Biochemist: The target is the tRNA (cytidine/uridine-2'-O-)-methyltransferase TrmJ: MSGTNSERELLAEGPAIILVEPQLGENIGMVARAMANFGLSELRLVNPRDGWPSDKARAAASKADHVIDATRVFDTLEEALADLNFVYATTARERYGFKPVRSPVVAAATLRAKFKAGEATGIMFGRERWGLTNEEVALADEIVTFPVNPAFASLNIAQAVLLMSYEWMKGGLEDLAETSFQPLEQKPATKEQLFGMIESVEEALDARGYFRPAAKKPKMIDNLRAVLTRRAYSEQEISIMRGVFATFDRYSRKSPRGKAGPWQDLDGVDDDTDGA

The starting design is a minibinder of 74 residues: SEEELERLEREIKQYDRALNRLYRSYERKAARITDPADRERLERRYLREQRRLSREQNRVIREGFDEEMRLEEQ

A model of the two together, with the target as the first chain:
Amino acid sequence: MSGTNSERELLAEGPAIILVEPQLGENIGMVARAMANFGLSELRLVNPRDGWPSDKARAAASKADHVIDATRVFDTLEEALADLNFVYATTARERYGFKPVRSPVVAAATLRAKFKAGEATGIMFGRERWGLTNEEVALADEIVTFPVNPAFASLNIAQAVLLMSYEWMKGGLEDLAETSFQPLEQKPATKEQLFGMIESVEEALDARGYFRPAAKKPKMIDNLRAVLTRRAYSEQEISIMRGVFATFDRYSRKSPRGKAGPWQDLDGVDDDTDGA
Amino acid sequence: SEEELERLEREIKQYDRALNRLYRSYERKAARITDPADRERLERRYLREQRRLSREQNRVIREGFDEEMRLEEQ
């Protein structure tokens, strides 16, 4: 009977986005759309002034219905933050004080680290024109400021959420790229695996008449091998390369996606009989 | 009116500037103090004034939001 609580916890996929007294359902919908575009799905509303549920928010959310459907509404900010371990407050204004002030890039890095550590986090956004009160900011652990052209008075709430959502997604991609950039994490291919791939390529090319004239074949093989061995490959990279070469080897005009049989003489005589 | 909203926005920015000046003054004085008791007294004085200015600014923020909501209902 009580499995619904753990199911709700499993639906939390990164920081909660908290909107304090949002005025317009359309803005809420644009916020949900920005979140969905960049991999956030937990939306919390404190005292939404246009009411909830909102047909305007759903209409503006465009393909972000999963964010709208999961949206939670709270009467107070304290209730909206109660289950969170760490919260950023956002502001477009320069702030000085004891509470740390971070750029969006630094804040996103902290959020990613806390997410990996299993902490529940949130980012709260104030009223579009009036922002957050100092008492509301005081409930946050740290502050995020957005550097904006001083000739402009404020950032739209959906724009602010978009910027943070982008920095959140970017931080996750940088983690994946950093992990993928460590070749020792992937198992290096053995010489047997490398030579097996090279031999398969050479056999297919030879069968297709690539090594012409015959007197030039040894040098052409040397050049091909020099290219293919210019860098070290992981086992996964060898597997990828084999798949690419096998796909080209199976190509035919009759069945360009496969099942045309070997690539040898496919013009007009392709009767595929190797169905085993 | 829109003129009133703009006035309230300017007032909020004036409070922002006052709060920032207050903190910078505190920070300069705190950097020169080595006695922990003197530093604690300075910090308490800063926090008291910071809280006072913040409460006034919050009233202006609330007033602006309420006035904007009232105008939109028209």
């Amino acid at each position: 009977m009580s499995g619904t609580n753990s199911e709700r916890e499993l639906l939390a996929e990164g920081p909660a986005i908290i909107l304090v007294e949002p005025q317009l359902g359309e803005n809420i919908g644009m916020v949900a759309r920005a979140m969905a575009n960049f991999g956030l799905s937990e939306l919390r509303l404190v005292n939404p002034r246009d009411g909830w549920p909102s047909d305007k928010a759903r209409a503006a959310a465009s393909k972000a219905d999963h964010v709208i459907d999961a949206t939670r509404v709270f009467d107070t900010l304290e209730e909206a933050l109660a289950d969170l371990n760490f919260v950023y407050a956002t502001t477009a204004r320069e702030r000085y004080g004891f509470k740390p002030v971070r750029s969006p890039v630094v804040a996103a890095a902290t959020l990613r680290a806390k997410f990996k550590a299993g902490e529940a986090t949130g980012i709260m956004f104030g009223r579009e024109r009036w922002g957050l009160t100092n008492e509301e900011v005081a409930l946050a652990d740290e502050i995020v400021t957005f550097p904006v052209n001083p000739a402009f008075a404020s950032l739209n709430i959906a724009q602010a959420v978009l910027l943070m959502s982008y920095e959140w997604m970017k931080g996750g991609l940088e983690d994946l790229a950093e992990t993928s950039f460590q070749p020792l994490e992937q198992k290096p291919a053995t010489k047997e695996q490398l030579f097996g791939m090279i031999e398969s390529v050479e056999e297919a090319l030879d069968a297709r008449g690539y090594f012409r004239p015959a007197a030039k074949k040894p040098k052409m093989i040397d050049n091909l091998r020099a290219v293919l061995t210019r860098r070290a490959y992981s086992e996964q990279e060898i597997s990828i390369m084999r798949g690419v070469f096998a796909t080209f080897d199976r190509y035919s005009r009759k069945s360009p996606r496969g099942k045309a049989g070997p690539w040898q003489d496919l013009d007009g005589v392709d009767d595929d009989t190797d169905g085993a | 009116s829109e003129e009133e909203l703009e006035r309230l926005e300017r007032e909020i920015k004036q409070y922002d500037r006052a709060l920032n000046r207050l903190y910078r003054s505190y920070e300069r004085k705190a950097a020169r103090i080595t006695d922990p008791a003197d530093r604690e007294r300075l910090e308490r004085r800063y926090l008291r004034e910071q809280r006072r200015l913040s409460r006034e600014q919050n009233r202006v923020i609330r007033e602006g939001f309420d006035e904007e909501m009232r105008l939109e209902e028209q």

Where does it sit?

Structural biologist: Its two helices lie across a site made mostly of target loops. Helix 1 runs from the target's R129 and W130 past R93 to Y96 and F98. Helix 2 returns from F98, past the target's T133 and the helical residue N134, to a patch formed by E21, Q23, R49, R127 and W130. All structures and binding outcomes here are computed predictions, not measurements.

Biochemist: Call the best design so far the parent. What happens with E6F and E43L?

Structural biologist: That variant is inferior by the score, so the starting design stays the parent. Position 6, on helix 1, only grazes the target's R129 as either glutamate or phenylalanine. On helix 2, leucine 43 rests against the target's F98 as the glutamate does, but the binder's L47 loses its contact with that ring. The binder's S54 gains a hydrogen bond to the target's N134. Trading charges for greasy side chains without new packing may be the cost, though neither change is isolated here.

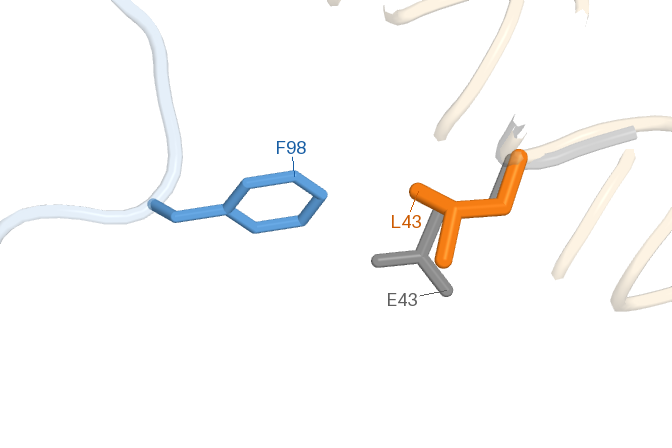
E43L beside the target's F98, with the old side chain in gray, the new one in orange and the target in blue. Only one of the repeated predictions is pictured each time, with dashes for its possible hydrogen bonds; only those that persist from model to model count as bonds in the text.

Biochemist: What about N20L, on helix 1?

Structural biologist: The predicted effect is strongly negative. The binder's N20 lies against the target's Y96 and hydrogen bonds to its backbone. Leucine is similar in size and keeps the packing, but has no amide to make the bond. The binder's Y23 also loses the target's F98, while its R55 gains a salt bridge to the target's D222. I infer that this loop backbone needs a polar partner.

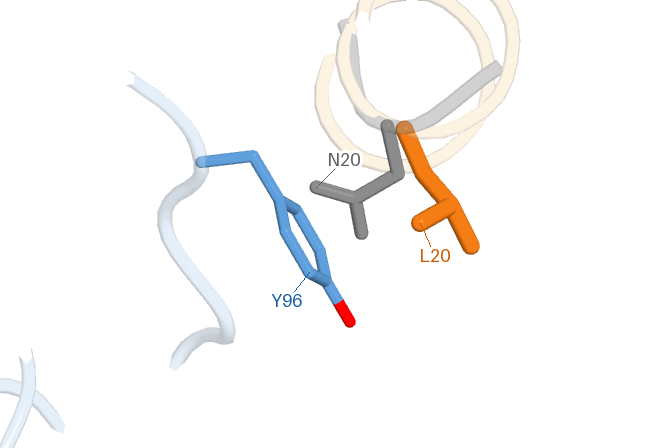
N20L beside the target's Y96.

Biochemist: And L8V with Y26F, on the same helix?

Structural biologist: It is far inferior by the score. In the parent, L8 leans on the target's W130 and Y26 on the target's F98, at opposite ends of the site. The variant cannot be placed reliably, so its contacts are unknown. Valine has less reach and suits a helix less well, and phenylalanine lacks the hydroxyl, but I cannot say which matters.

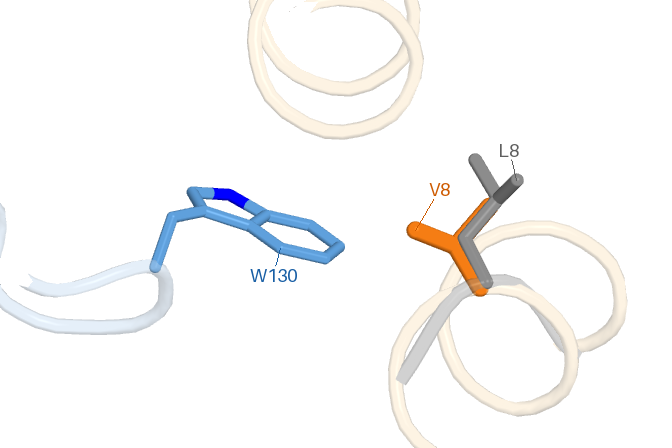
L8V near the target's W130, with the variant laid onto the parent's pose.

Biochemist: How do E2W and R24V fare?

Structural biologist: Their predicted effect is negative. On helix 1, E2 forms a salt bridge with the target's R129, while R24 lies along the target's Y96 and hydrogen bonds to it. Neither replacement holds a consistent contact, although the binder's S54 again picks up a bond to the target's N134. The pair appears to give up polar interactions without any hydrophobic packing in return.

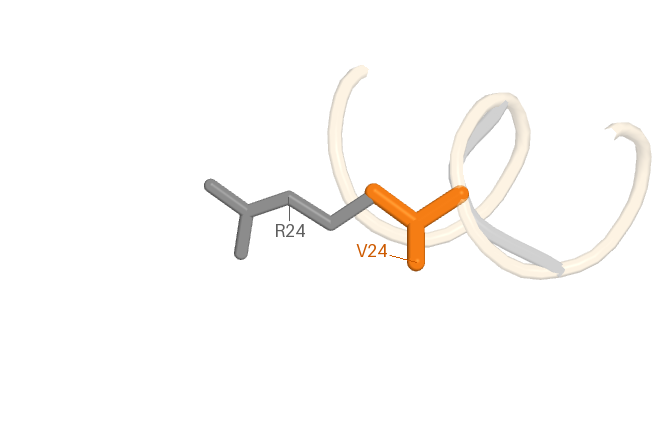
R24V, with no target residue close enough to be drawn.

Biochemist: What does S54G do, in helix 2?

Structural biologist: This variant is superior by the score and becomes the parent. Serine sits against the target's N134, whereas glycine hydrogen bonds to it through the backbone. The binder's E43 also gains a salt bridge to the target's R230. Glycine usually costs a helix some stability, but removing the side chain may let N134 approach the main chain.

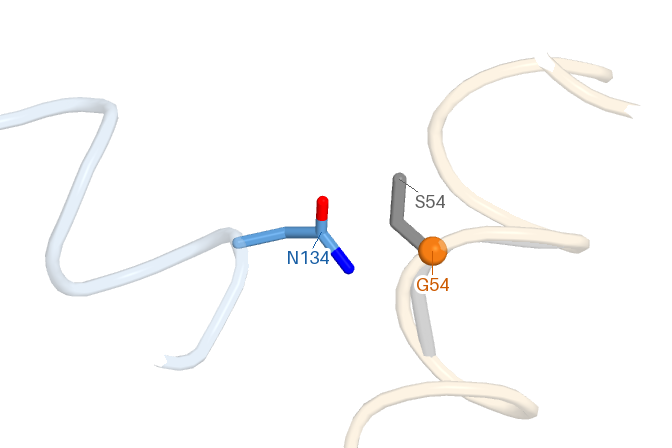
S54G beside the target's N134.

Biochemist: With G54 carried forward, what about E43L alone?

Structural biologist: By the score it is inferior. Leucine keeps the contact with the target's F98 but cannot form the salt bridge to R230. The binder's Y23 gains a hydrogen bond to the backbone of the target's G97, which evidently does not compensate. The lost charge is a plausible cause, and a more hydrophobic neighbor for F98 brings no apparent benefit.

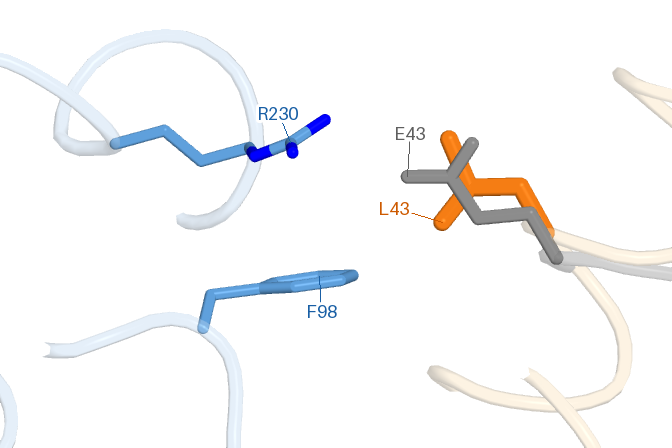
E43L with the target's F98 and R230.

Biochemist: And E43D together with Q57V, both on helix 2?

Structural biologist: Here the predicted effect is large and negative. The shorter aspartate still meets the target's F98 but no longer pairs with R230. Valine gives up Q57's hydrogen bond to the target's N134 and only brushes R93. Helix 1 contacts shift too: the binder's N20 and Y23 leave the target's Y96 for E94 and R95, respectively, and the binder's R24 pairs with E94. Either change could lie behind that rearrangement.

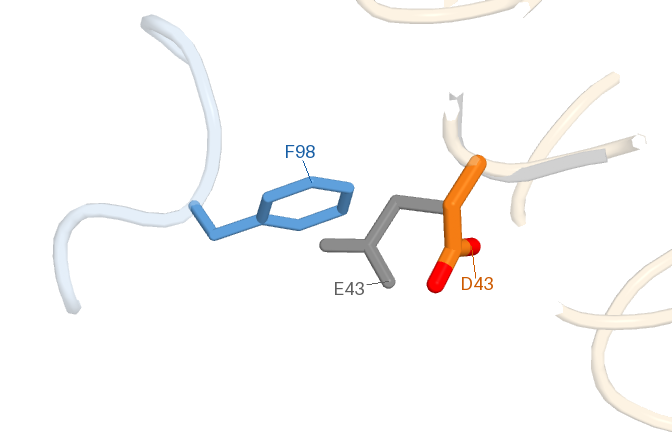
E43D beside the target's F98.

Biochemist: What comes of Y23H with F65E?

Structural biologist: The score puts it far below the parent, and the prediction settles on no trustworthy placement. In the parent, Y23 on helix 1 covers the target's Y96, G97 and F98, while F65 on helix 2 nestles among the target's E21, Q23, R49, R127 and W130. Histidine is smaller and more polar, and glutamate replaces a ring with a charge. Losing broad aromatic packing is a likely explanation, but the two changes cannot be separated.

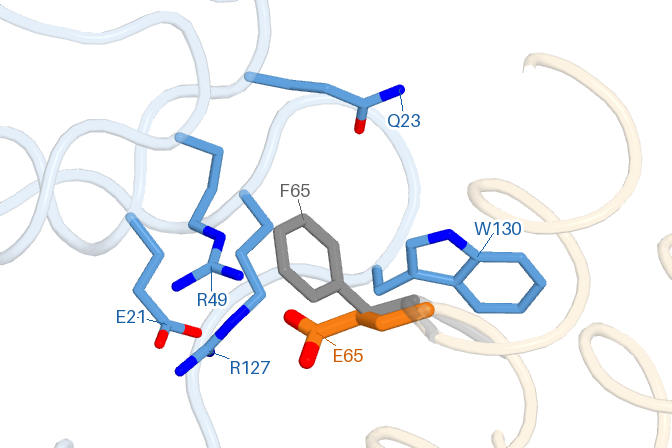
F65E laid onto the parent's pose, among the target's E21, Q23, R49, R127 and W130.

Biochemist: How about F65I by itself?

Structural biologist: Its predicted effect is negative. Isoleucine still reaches the target's R127 and W130 but loses E21, Q23 and R49. Farther away, the binder's N20 and Y23 lose their hold on the target's Y96. Hydrophobicity alone seems insufficient at 65, where a broad ring can span the patch.

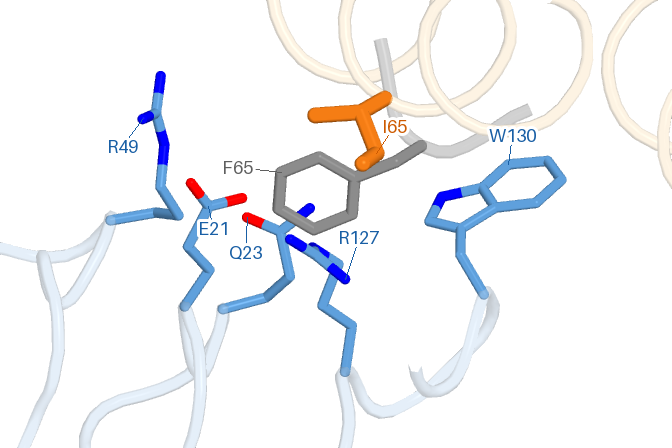
F65I among the target's E21, Q23, R49, R127 and W130.

Biochemist: What about D16E and Q57S?

Structural biologist: That pair is inferior by the score. D16, on helix 1, forms salt bridges with the target's R93 and R95, and the longer glutamate keeps only R93. Serine at 57 scarcely reaches the target's N134, so glutamine's hydrogen bond disappears. Both changes preserve charge or polarity, which suggests that length matters at one or both positions.

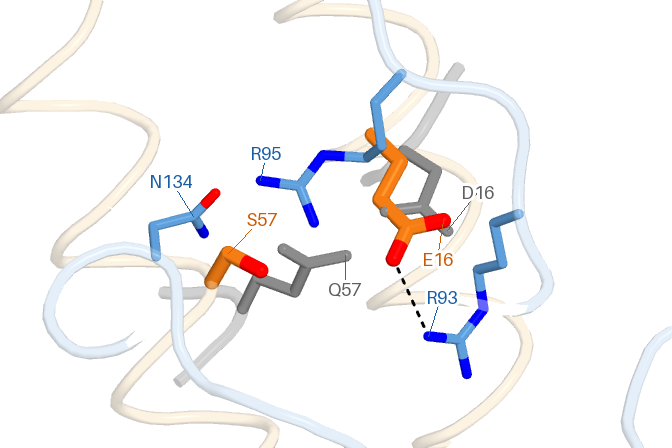
D16E and Q57S with the target's R93, R95 and N134.

Biochemist: And N58D with F65Y, on helix 2?

Structural biologist: The predicted effect is strongly positive, and both changes join G54 in the new parent. N58 already touches the target's T133 and hydrogen bonds to the side chain and backbone of N134. Aspartate keeps those interactions, lies against N134 and adds a bond to the backbone of the target's E135. A carboxylate is a good acceptor for backbone NH groups, which may outweigh the nearby negative charge of E135.

Tyrosine at 65 retains the ring's packing and adds a hydrogen bond to the backbone of the target's E21, presumably through its hydroxyl. Either change, or both, could supply the gain. Meanwhile the binder's R51 loses contact with the target's D222, and its E43 loses the bridge to R230, so that bridge appears dispensable here.

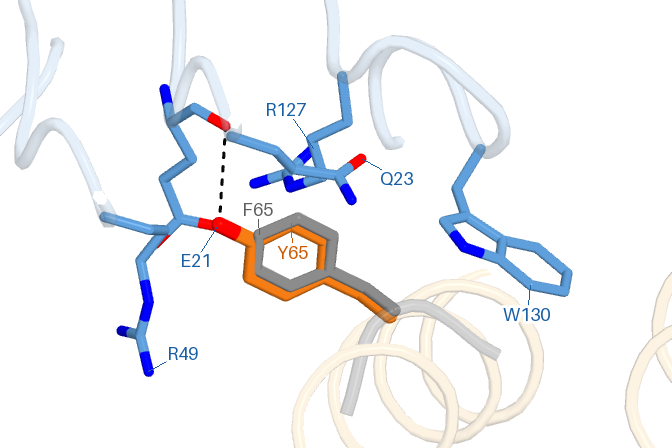
F65Y among the target's E21, Q23, R49, R127 and W130.

Biochemist: From that parent, what does D58Y do?

Structural biologist: It comes out far inferior by the score. Tyrosine touches only the target's T133, and the hydrogen bonds to N134 and E135 vanish. The binder's G54 and Q57 also lose their bonds to N134, and its I61 loses the target's W130. The bulky ring probably pushes this stretch of helix away from its partners.

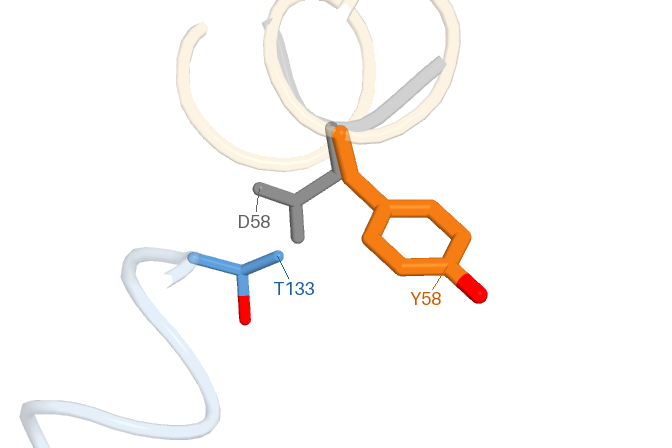
D58Y beside the target's T133.

Biochemist: How do E43K and D58E fare?

Structural biologist: They have a large negative predicted effect. Lysine reverses the charge at 43 but still rests on the target's F98. Glutamate at 58 stays against the target's T133 and near the like charge of E135, yet makes none of aspartate's hydrogen bonds. The binder's G54 and Q57 again let go of N134. The resemblance to D58Y suggests that the longer side chain fits poorly, although the lysine may contribute.

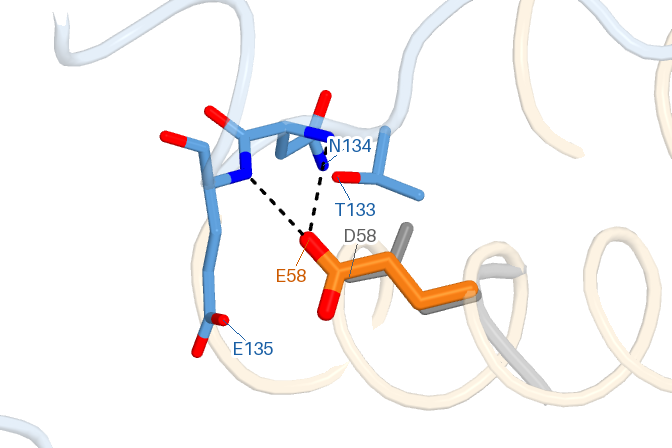
D58E with the target's T133, N134 and E135.

Biochemist: What about R62T, on helix 2?

Structural biologist: The predicted effect is about neutral, and the parent is kept. Arginine sits near the like charge of the target's R127, while threonine has no lasting target contact. Removing that repulsion might be expected to help, and the contacts do not explain why it doesn't.

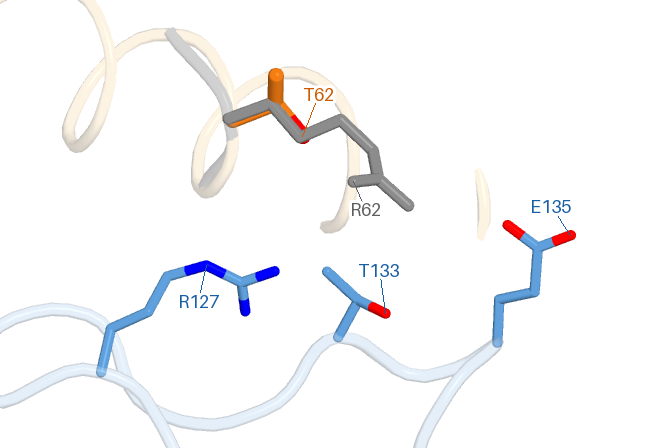
R62T with the target's R127, T133 and E135.

Biochemist: Which design is best overall?

Structural biologist: The one carrying S54G, N58D and F65Y. It is far superior to the start by the score, and its interface is predicted with confidence. Its sequence is: SEEELERLEREIKQYDRALNRLYRSYERKAARITDPADRERLERRYLREQRRLGREQDRVIREGYDEEMRLEEQ

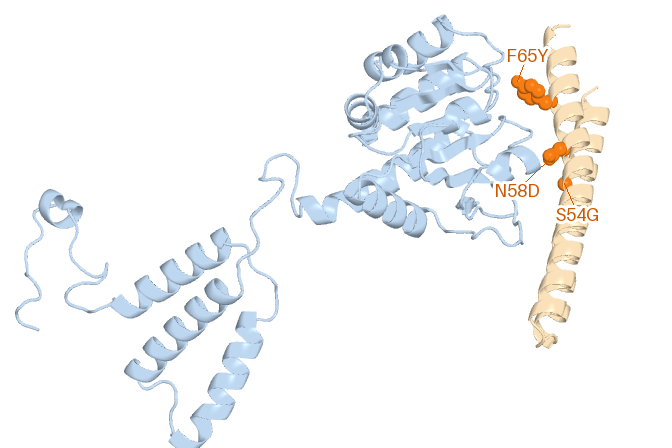
The final complex, with the target in pale blue, the binder in pale orange and the side chains that differ from the start as orange spheres.

Biochemist: So what does this target want from a binder?

Structural biologist: The predictions favor hydrogen bonds to the target's backbone, flanked by packing against its aromatic residues. On helix 2, that means glycine at 54, glutamine at 57 and a short acceptor such as aspartate at 58, all gathered around the target's N134. Position 65 favors an aromatic ring, tyrosine in the best design, to span the patch from the target's E21 to W130.

On helix 1, they favor asparagine over leucine at 20, facing the backbone of the target's Y96. The best design also keeps L5, L8 and I12 against the target's W130, acidic residues at 2, 9 and 16 opposite the target's R129 and R93, and Y23, R24 and Y26 along the loop from Y96 to F98. Support for those is less direct, coming from paired changes or contacts alone.

The predictions disfavor longer or bulkier side chains at 58, loss of the ring at 65 and leucine in place of glutamate at 43, whereas 62 tolerates threonine. More broadly, they argue against exchanging a well-placed polar group for a hydrophobic one that gains no new packing.